The target was a bacterial DUF3850 domain-containing protein, or possibly one domain of it: MHHELKILPRYFQPVLDGAKPFEIRDNSDRNFQQGDTVTLNEWDGERYTGRQANREITFVTDYAQSPGFVVFGMKAVEDNEGRPSMEDIDRLAVALTAQARELRDCGPAEWSSFRDMVEGALNNIRVDVGVLRD

The starting binder was a nanobody of 119 residues: QVKLQESGGGLVQPGESLTLSCAVSVRIESLLFVGWYRQAPGKQREMVASILLEFFTNYLDSVKGRFTVSRDNTKNTVKLQMNSLKPEDTAIYYCNAFRVRRGRARHYWGQGTQVTVSS

Computed backbone of the complex, before any changes:
Amino acid sequence: MHHELKILPRYFQPVLDGAKPFEIRDNSDRNFQQGDTVTLNEWDGERYTGRQANREITFVTDYAQSPGFVVFGMKAVEDNEGRPSMEDIDRLAVALTAQARELRDCGPAEWSSFRDMVEGALNNIRVDVGVLRD
Amino acid sequence: QVKLQESGGGLVQPGESLTLSCAVSVRIESLLFVGWYRQAPGKQREMVASILLEFFTNYLDSVKGRFTVSRDNTKNTVKLQMNSLKPEDTAIYYCNAFRVRRGRARHYWGQGTQVTVSS
Repeated sequence: MHHELKILPRYFQPVLDGAKPFEIRDNSDRNFQQGDTVTLNEWDGERYTGRQANREITFVTDYAQSPGFVVFGMKAVEDNEGRPSMEDIDRLAVALTAQARELRDCGPAEWSSFRDMVEGALNNIRVDVGVLRD
Repeated sequence: QVKLQESGGGLVQPGESLTLSCAVSVRIESLLFVGWYRQAPGKQREMVASILLEFFTNYLDSVKGRFTVSRDNTKNTVKLQMNSLKPEDTAIYYCNAFRVRRGRARHYWGQGTQVTVSS
């Protein structure tokens, strides 16, 4: 389930900074659950500022809260739309082999240029899908 | 020889959007990479967005979520959709292709198009 929430600038900046990885919210008609997604829309009391943050709920508790309120923990949402399927990986391997065959008798500078471009792109893809991040 | 021609640059206000387009003189399917680099005054040219063959896109961290690179094989063009533009996005934007053919692996560059985001 996805939730759109307003957040005041005073609380929004700490979310962006990583200092506030949680929210305290009225849960009377939302049913916040672990695995739900949240967009926090910065609202200054009169208008949306245009800033927003996307998060995934990691933990929910009503311990020591007023009736109807919960605290939920949250983390940044990773973008899975760029994650390759196994079929895409197989097709990529075939295509890169064909490209490499164009360089079969080339000098070391051509091989280095090809290798650097391909390794750089593959490394960035792994970072983007969260495999190589902390 | 790969020829690249950019269009769509201009002067905009912070928060506005622009679409850059790049016409490519060879079939895009024959290129290992297509994409966009940028160079601000006094800085090194940096990759902004690229497409590896038909499969994977990569983005500079500072533009991820705001910029989208795409290609249109029918029109033989590469596009960069730039949303939520900031003053730090001000630069000359270059279309780039990386081609592997006949023992050569080479970058090809367009002339560049200026994008200015005024504060």

The site was mostly helical, with hydrophobic target residues such as L92, L103, F114 and M117 among charged ones such as R91, E102 and E110. All three nanobody CDRs touched it. Numbering runs sequentially along each chain, without an antibody scheme. No affinities were measured, and every structure and outcome here is a prediction. Each variant was made from, and compared with, the best design so far, called the parent.

R106Y+H107L, in CDR3, gave a poorer predicted binder. The parent's R106 formed a salt bridge with target E110, and its H107 lay against target M117. The variant could not be placed reliably, but tyrosine lacks the positive charge that the bridge needs.

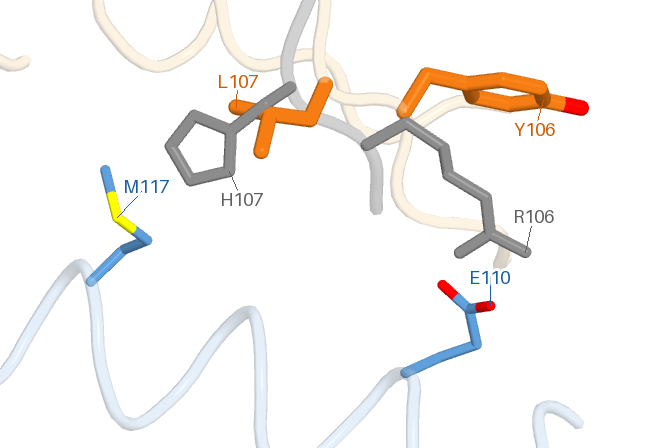
R106Y+H107L overlaid on the parent's pose near target E110 and M117, with old side chains gray, new ones orange and target residues blue. Dashes in these pictures mark polar contacts in a single prediction; a bond that most other predictions lack is treated as absent in the text.

F98A+G103A underperformed in silico, leaving no dependable pose. Binder F98 had covered target S113, F114 and M117, while binder G103 hydrogen-bonded to target E102, backbone to backbone. Alanine may have both uncovered the hydrophobic patch and restricted the loop.

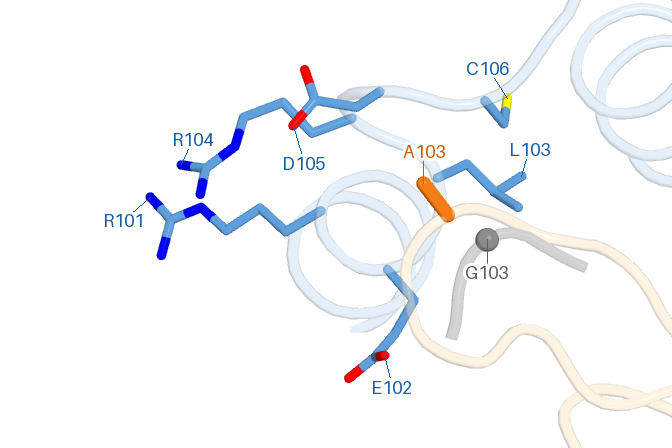
G103A overlaid on the parent's pose beside target E102 to C106.

L52W+F98L was predicted to weaken binding, and its placement was uncertain. Binder L52, in CDR2, had rested on target L92. Tryptophan might have crowded that spot, or leucine might have covered too little of the surface under binder F98.

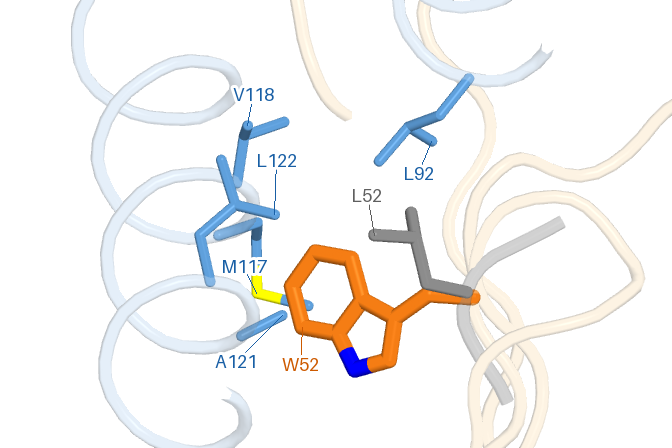
L52W overlaid on the parent's pose near target L92, M117 and A121.

F55H+F56M was predicted to bind worse, without a settled pose. Binder F55 had lain against target R91 and L92, and binder F56 against target P84, L92 and I125. A polar ring and a flexible chain perhaps fitted this largely nonpolar surface less well.

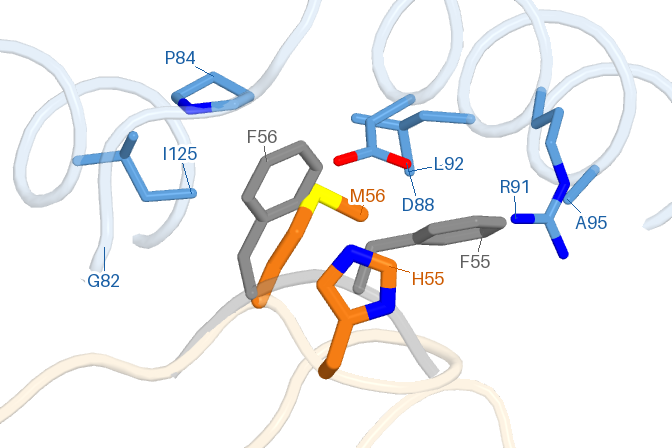
F55H+F56M overlaid on the parent's pose near target P84, R91, L92 and I125.

F55L+R106L also underperformed in silico. Leucine kept binder position 55 hydrophobic but could not supply the salt bridge from position 106 to target E110. The lost charge was a plausible cause, although no trustworthy pose supported it.

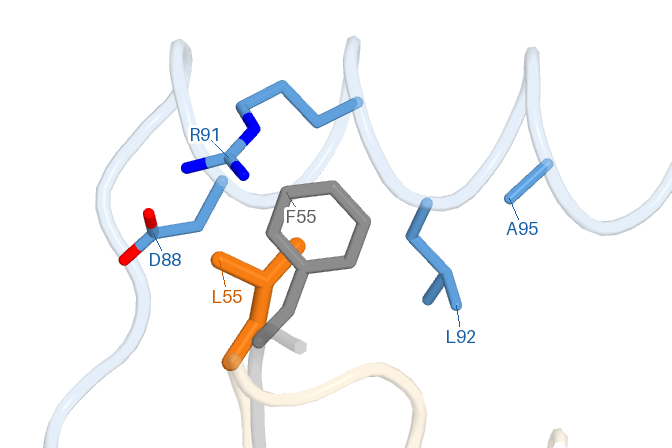
F55L beside target D88, R91, L92 and A95.

V100I+R102S made a poorer predicted binder, with no clear docking. Binder V100 had nestled among target Q99, L103 and F114, where an extra carbon might not fit. Binder R102 bonded to target E102 through its backbone, which serine retains, so that contact offered no obvious explanation.

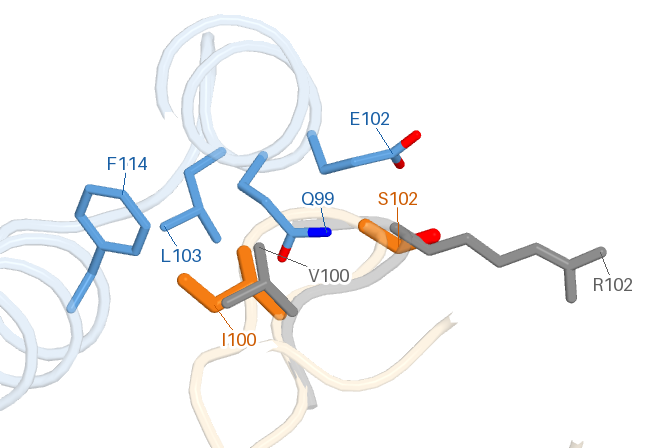
V100I+R102S overlaid on the parent's pose near target Q99, E102, L103 and F114.

With L32E+F56L+R106Y, predicted binding weakened and the pose became unreliable. A carboxylate replaced the CDR1 leucine that had touched target Q99 and F114, binder position 56 lost its ring, and the charge facing target E110 disappeared. Any of these could have been costly.

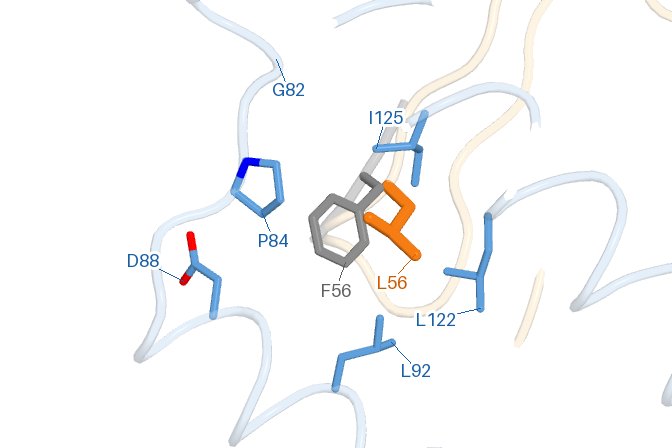
F56L overlaid on the parent's pose near target P84, L92 and I125.

L52D+A105E+R106K was predicted to bind worse and could not be positioned with confidence. Binder L52 and A105 had touched target L92 and L103, respectively, and the A105 backbone bonded to target E110. Acids probably suited neither spot, so the variant said little about whether lysine could stand in for binder R106.

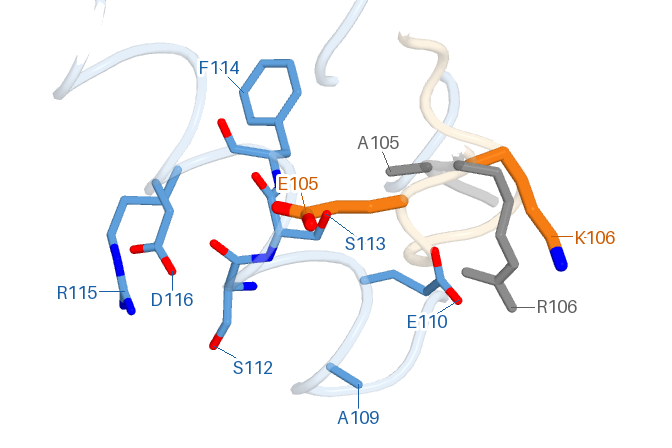
A105E+R106K overlaid on the parent's pose near target E110, S113 and F114.

L52M+L53M left predicted binding essentially unchanged. Binder M52 kept the contact with target L92 and added A121, while binder M53 settled on target A95, which leucine had only grazed. These flexible hydrophobic chains seemed tolerated, but the starting design remained the parent.

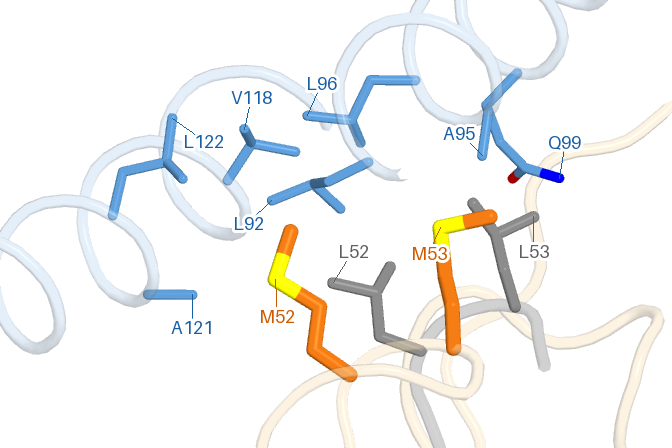
L52M+L53M near target L92, A95 and A121.

N58H+G103N outperformed the parent in silico. Binder H58 kept asparagine's contact with target N124 and added a hydrogen bond to D128. Binder N103 preserved the backbone bond to target E102, while also lying against target D105 and C106 and hydrogen-bonding to their backbones. These polar additions at opposite ends of the site presumably outweighed the loss of binder F33's contact with target A121 and binder H107's with target M117. Both replacements were carried forward.

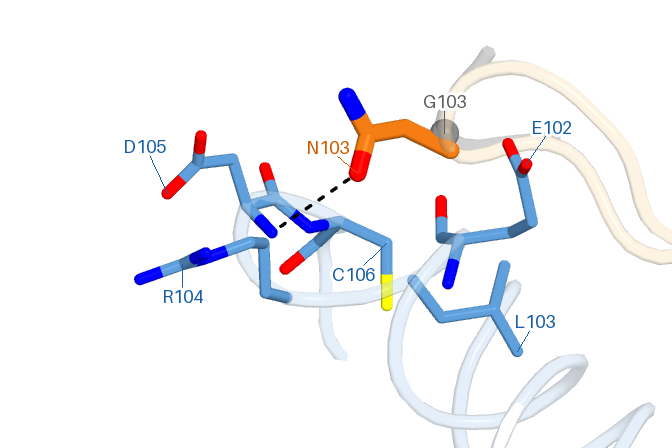
G103N beside target E102, D105 and C106.

H58N+A105K was a far poorer predicted binder, lacking a credible pose. The reversion removed the histidine that bonded to target D128. Binder A105 had sat against target L103 and F114, its backbone bonded to target E110 and S113, and so close an approach may leave no room for lysine.

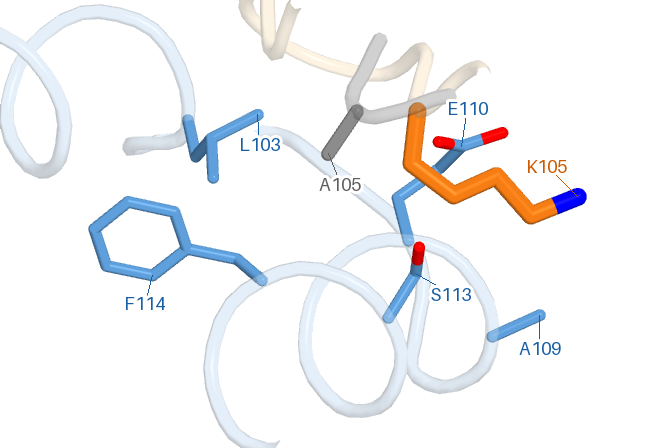
A105K overlaid on the parent's pose near target L103, E110, S113 and F114.

F98Y+V100F was predicted to weaken binding greatly, and no firm pose emerged. Both binder residues had pressed on the patch around target F114. An added hydroxyl and a much larger side chain may have overfilled it.

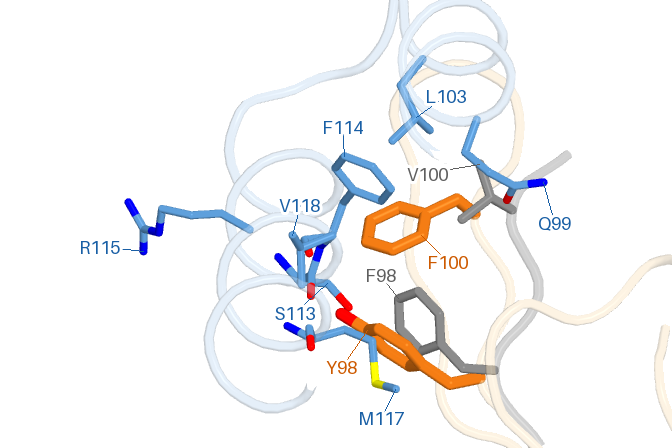
F98Y+V100F overlaid on the parent's pose near target L103, F114 and M117.

L52F+F55L+R104H was predicted to strengthen binding. Binder F52 kept leucine's contacts with target L92 and A121 and extended to I125. Binder L55 touched target R91 and L92, where phenylalanine in this parent had reached only R91. Binder position 104 barely met the target either way. Fuller hydrophobic packing by CDR2 was the likeliest explanation, and it suggested that the earlier F55L+R106L had suffered mainly from losing arginine. All three replacements entered the parent.

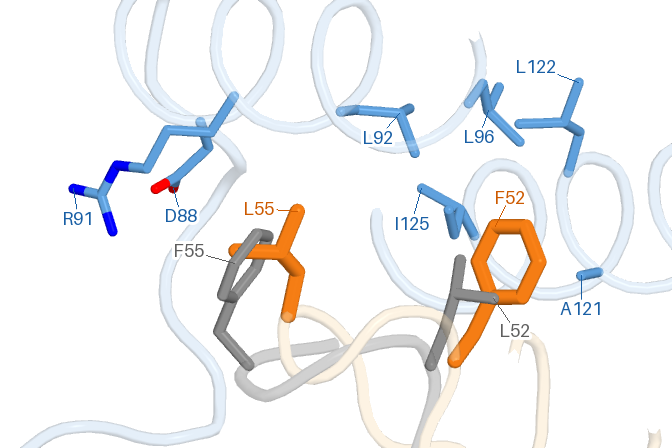
L52F+F55L near target R91, L92, A121 and I125.

F33Y+F52G underperformed badly in silico, with no reliable placement. Glycine removed the ring that had spanned target L92, A121 and I125, probably leaving a gap. Tyrosine also added a polar group to the binder ring facing target M117.

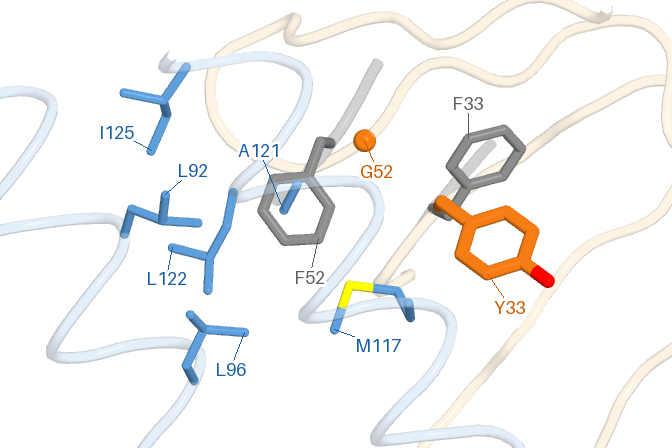
F33Y+F52G near target L92, M117, A121 and I125.

F52V+R102H+N103R was a poorer predicted binder. The shorter binder V52 only brushed target L92 and A121. Binder H102 kept the backbone bond to target E102, and binder R103 held target E102 and D105 but lost C106. Reduced reach at position 52 and a looser grip on the target loop could both have contributed.

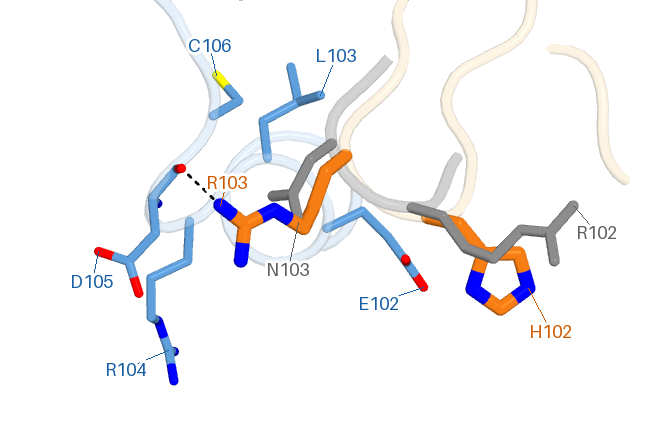
R102H+N103R beside target E102, D105 and C106.

L53W+T57K was predicted to bind better. Binder L53 had touched target A95 and L96, whereas tryptophan spread across R91, L92 and A95. Binder T57 had hardly reached target D128, but lysine formed a salt bridge with target D79, plus a backbone hydrogen bond to N80. Binder E54 regained a salt bridge with target R91, and binder F52 traded target L92 and I125 for M117. The broad ring and complementary charge may both have helped, and this variant became the parent.

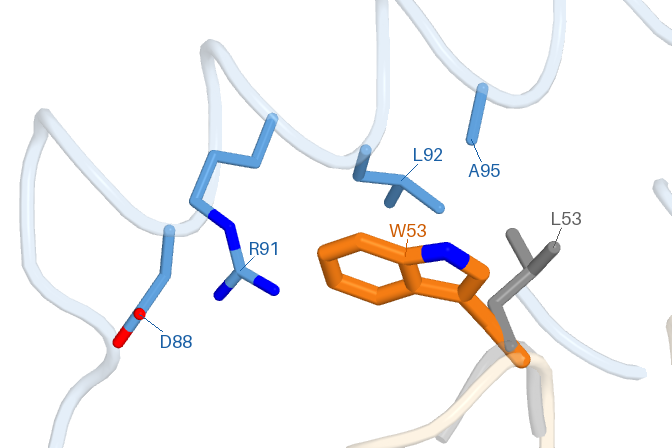
L53W near target R91, L92 and A95, with the old binder overlaid on the new pose.

Y59W+N103D was predicted to bind far worse. Binder Y59 had skimmed target D79, and tryptophan made no lasting contact. Binder D103 lost asparagine's hydrogen bonds, while the backbone bonds from binder R102 to target E102 and binder A105 to target E110 also vanished. Aspartate's side chain cannot donate hydrogen bonds, and nearby target acids probably repelled it.

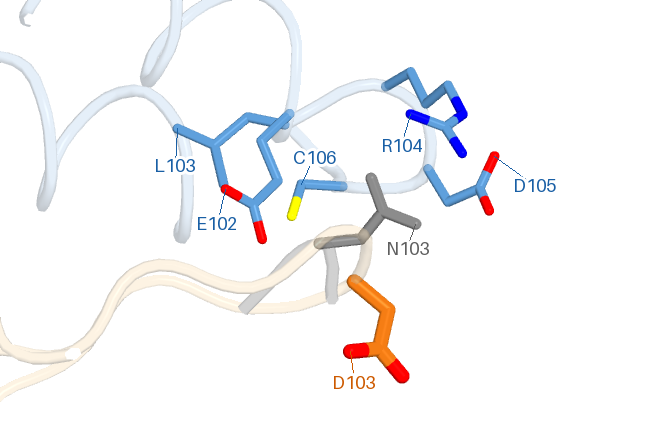
N103D beside target E102, D105 and C106.

K57D+N103Y greatly underperformed in silico. Binder D57 lost lysine's links to target D79 and N80, as expected from reversing the charge. Binder Y103, perhaps too bulky, scarcely touched target D105 and C106, and the backbone bonds to target E102 were lost.

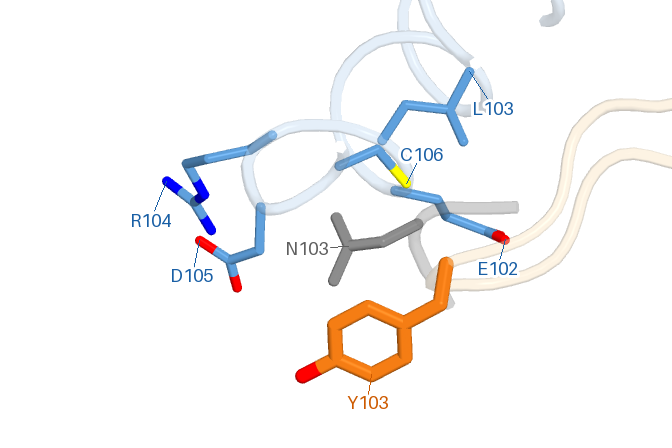
N103Y beside target E102, D105 and C106.

The best design was therefore the one carrying L52F+L53W+F55L+T57K+N58H+G103N+R104H. It was a far better predicted binder than the start, although its modelled interface was only moderately confident: QVKLQESGGGLVQPGESLTLSCAVSVRIESLLFVGWYRQAPGKQREMVASIFWELFKHYLDSVKGRFTVSRDNTKNTVKLQMNSLKPEDTAIYYCNAFRVRRNHARHYWGQGTQVTVSS

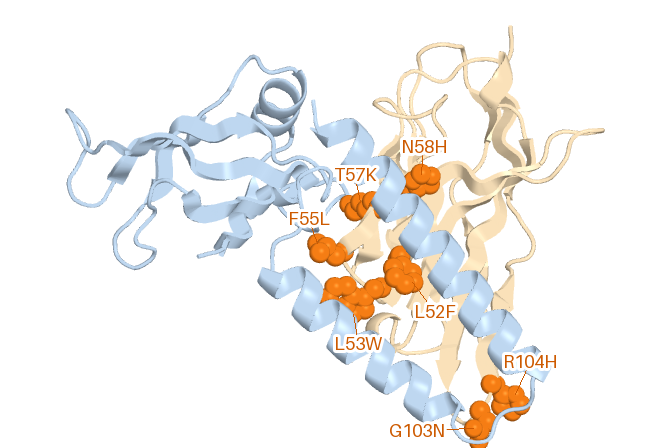
The whole final complex, with the target pale blue, the binder pale orange and side chains that differ from the start as orange spheres.

The predictions favored a hydrophobic center with polar anchors around it, although replacements always came in groups and no single one was isolated. On the binder, L32, F33, F98, V100 and a small A105 covered the patch formed by target L103, F114 and M117. Binder F52, W53 and F56 supplied broad rings for the surface around target L92, A121 and I125, with leucine sufficient at binder position 55.

At the edges, the favored binder offered K57 and R106 as positive partners for target D79 and E110, E54 for target R91, and H58 to hydrogen-bond with target D128. A compact, neutral donor, binder N103, suited the backbone of target D105 and C106. The predictions argued against acids at binder positions 57 and 103, bulk at 100, 103 and 105, small side chains at 52, and giving up the rings at 56 and 98 or the positive charge at 106.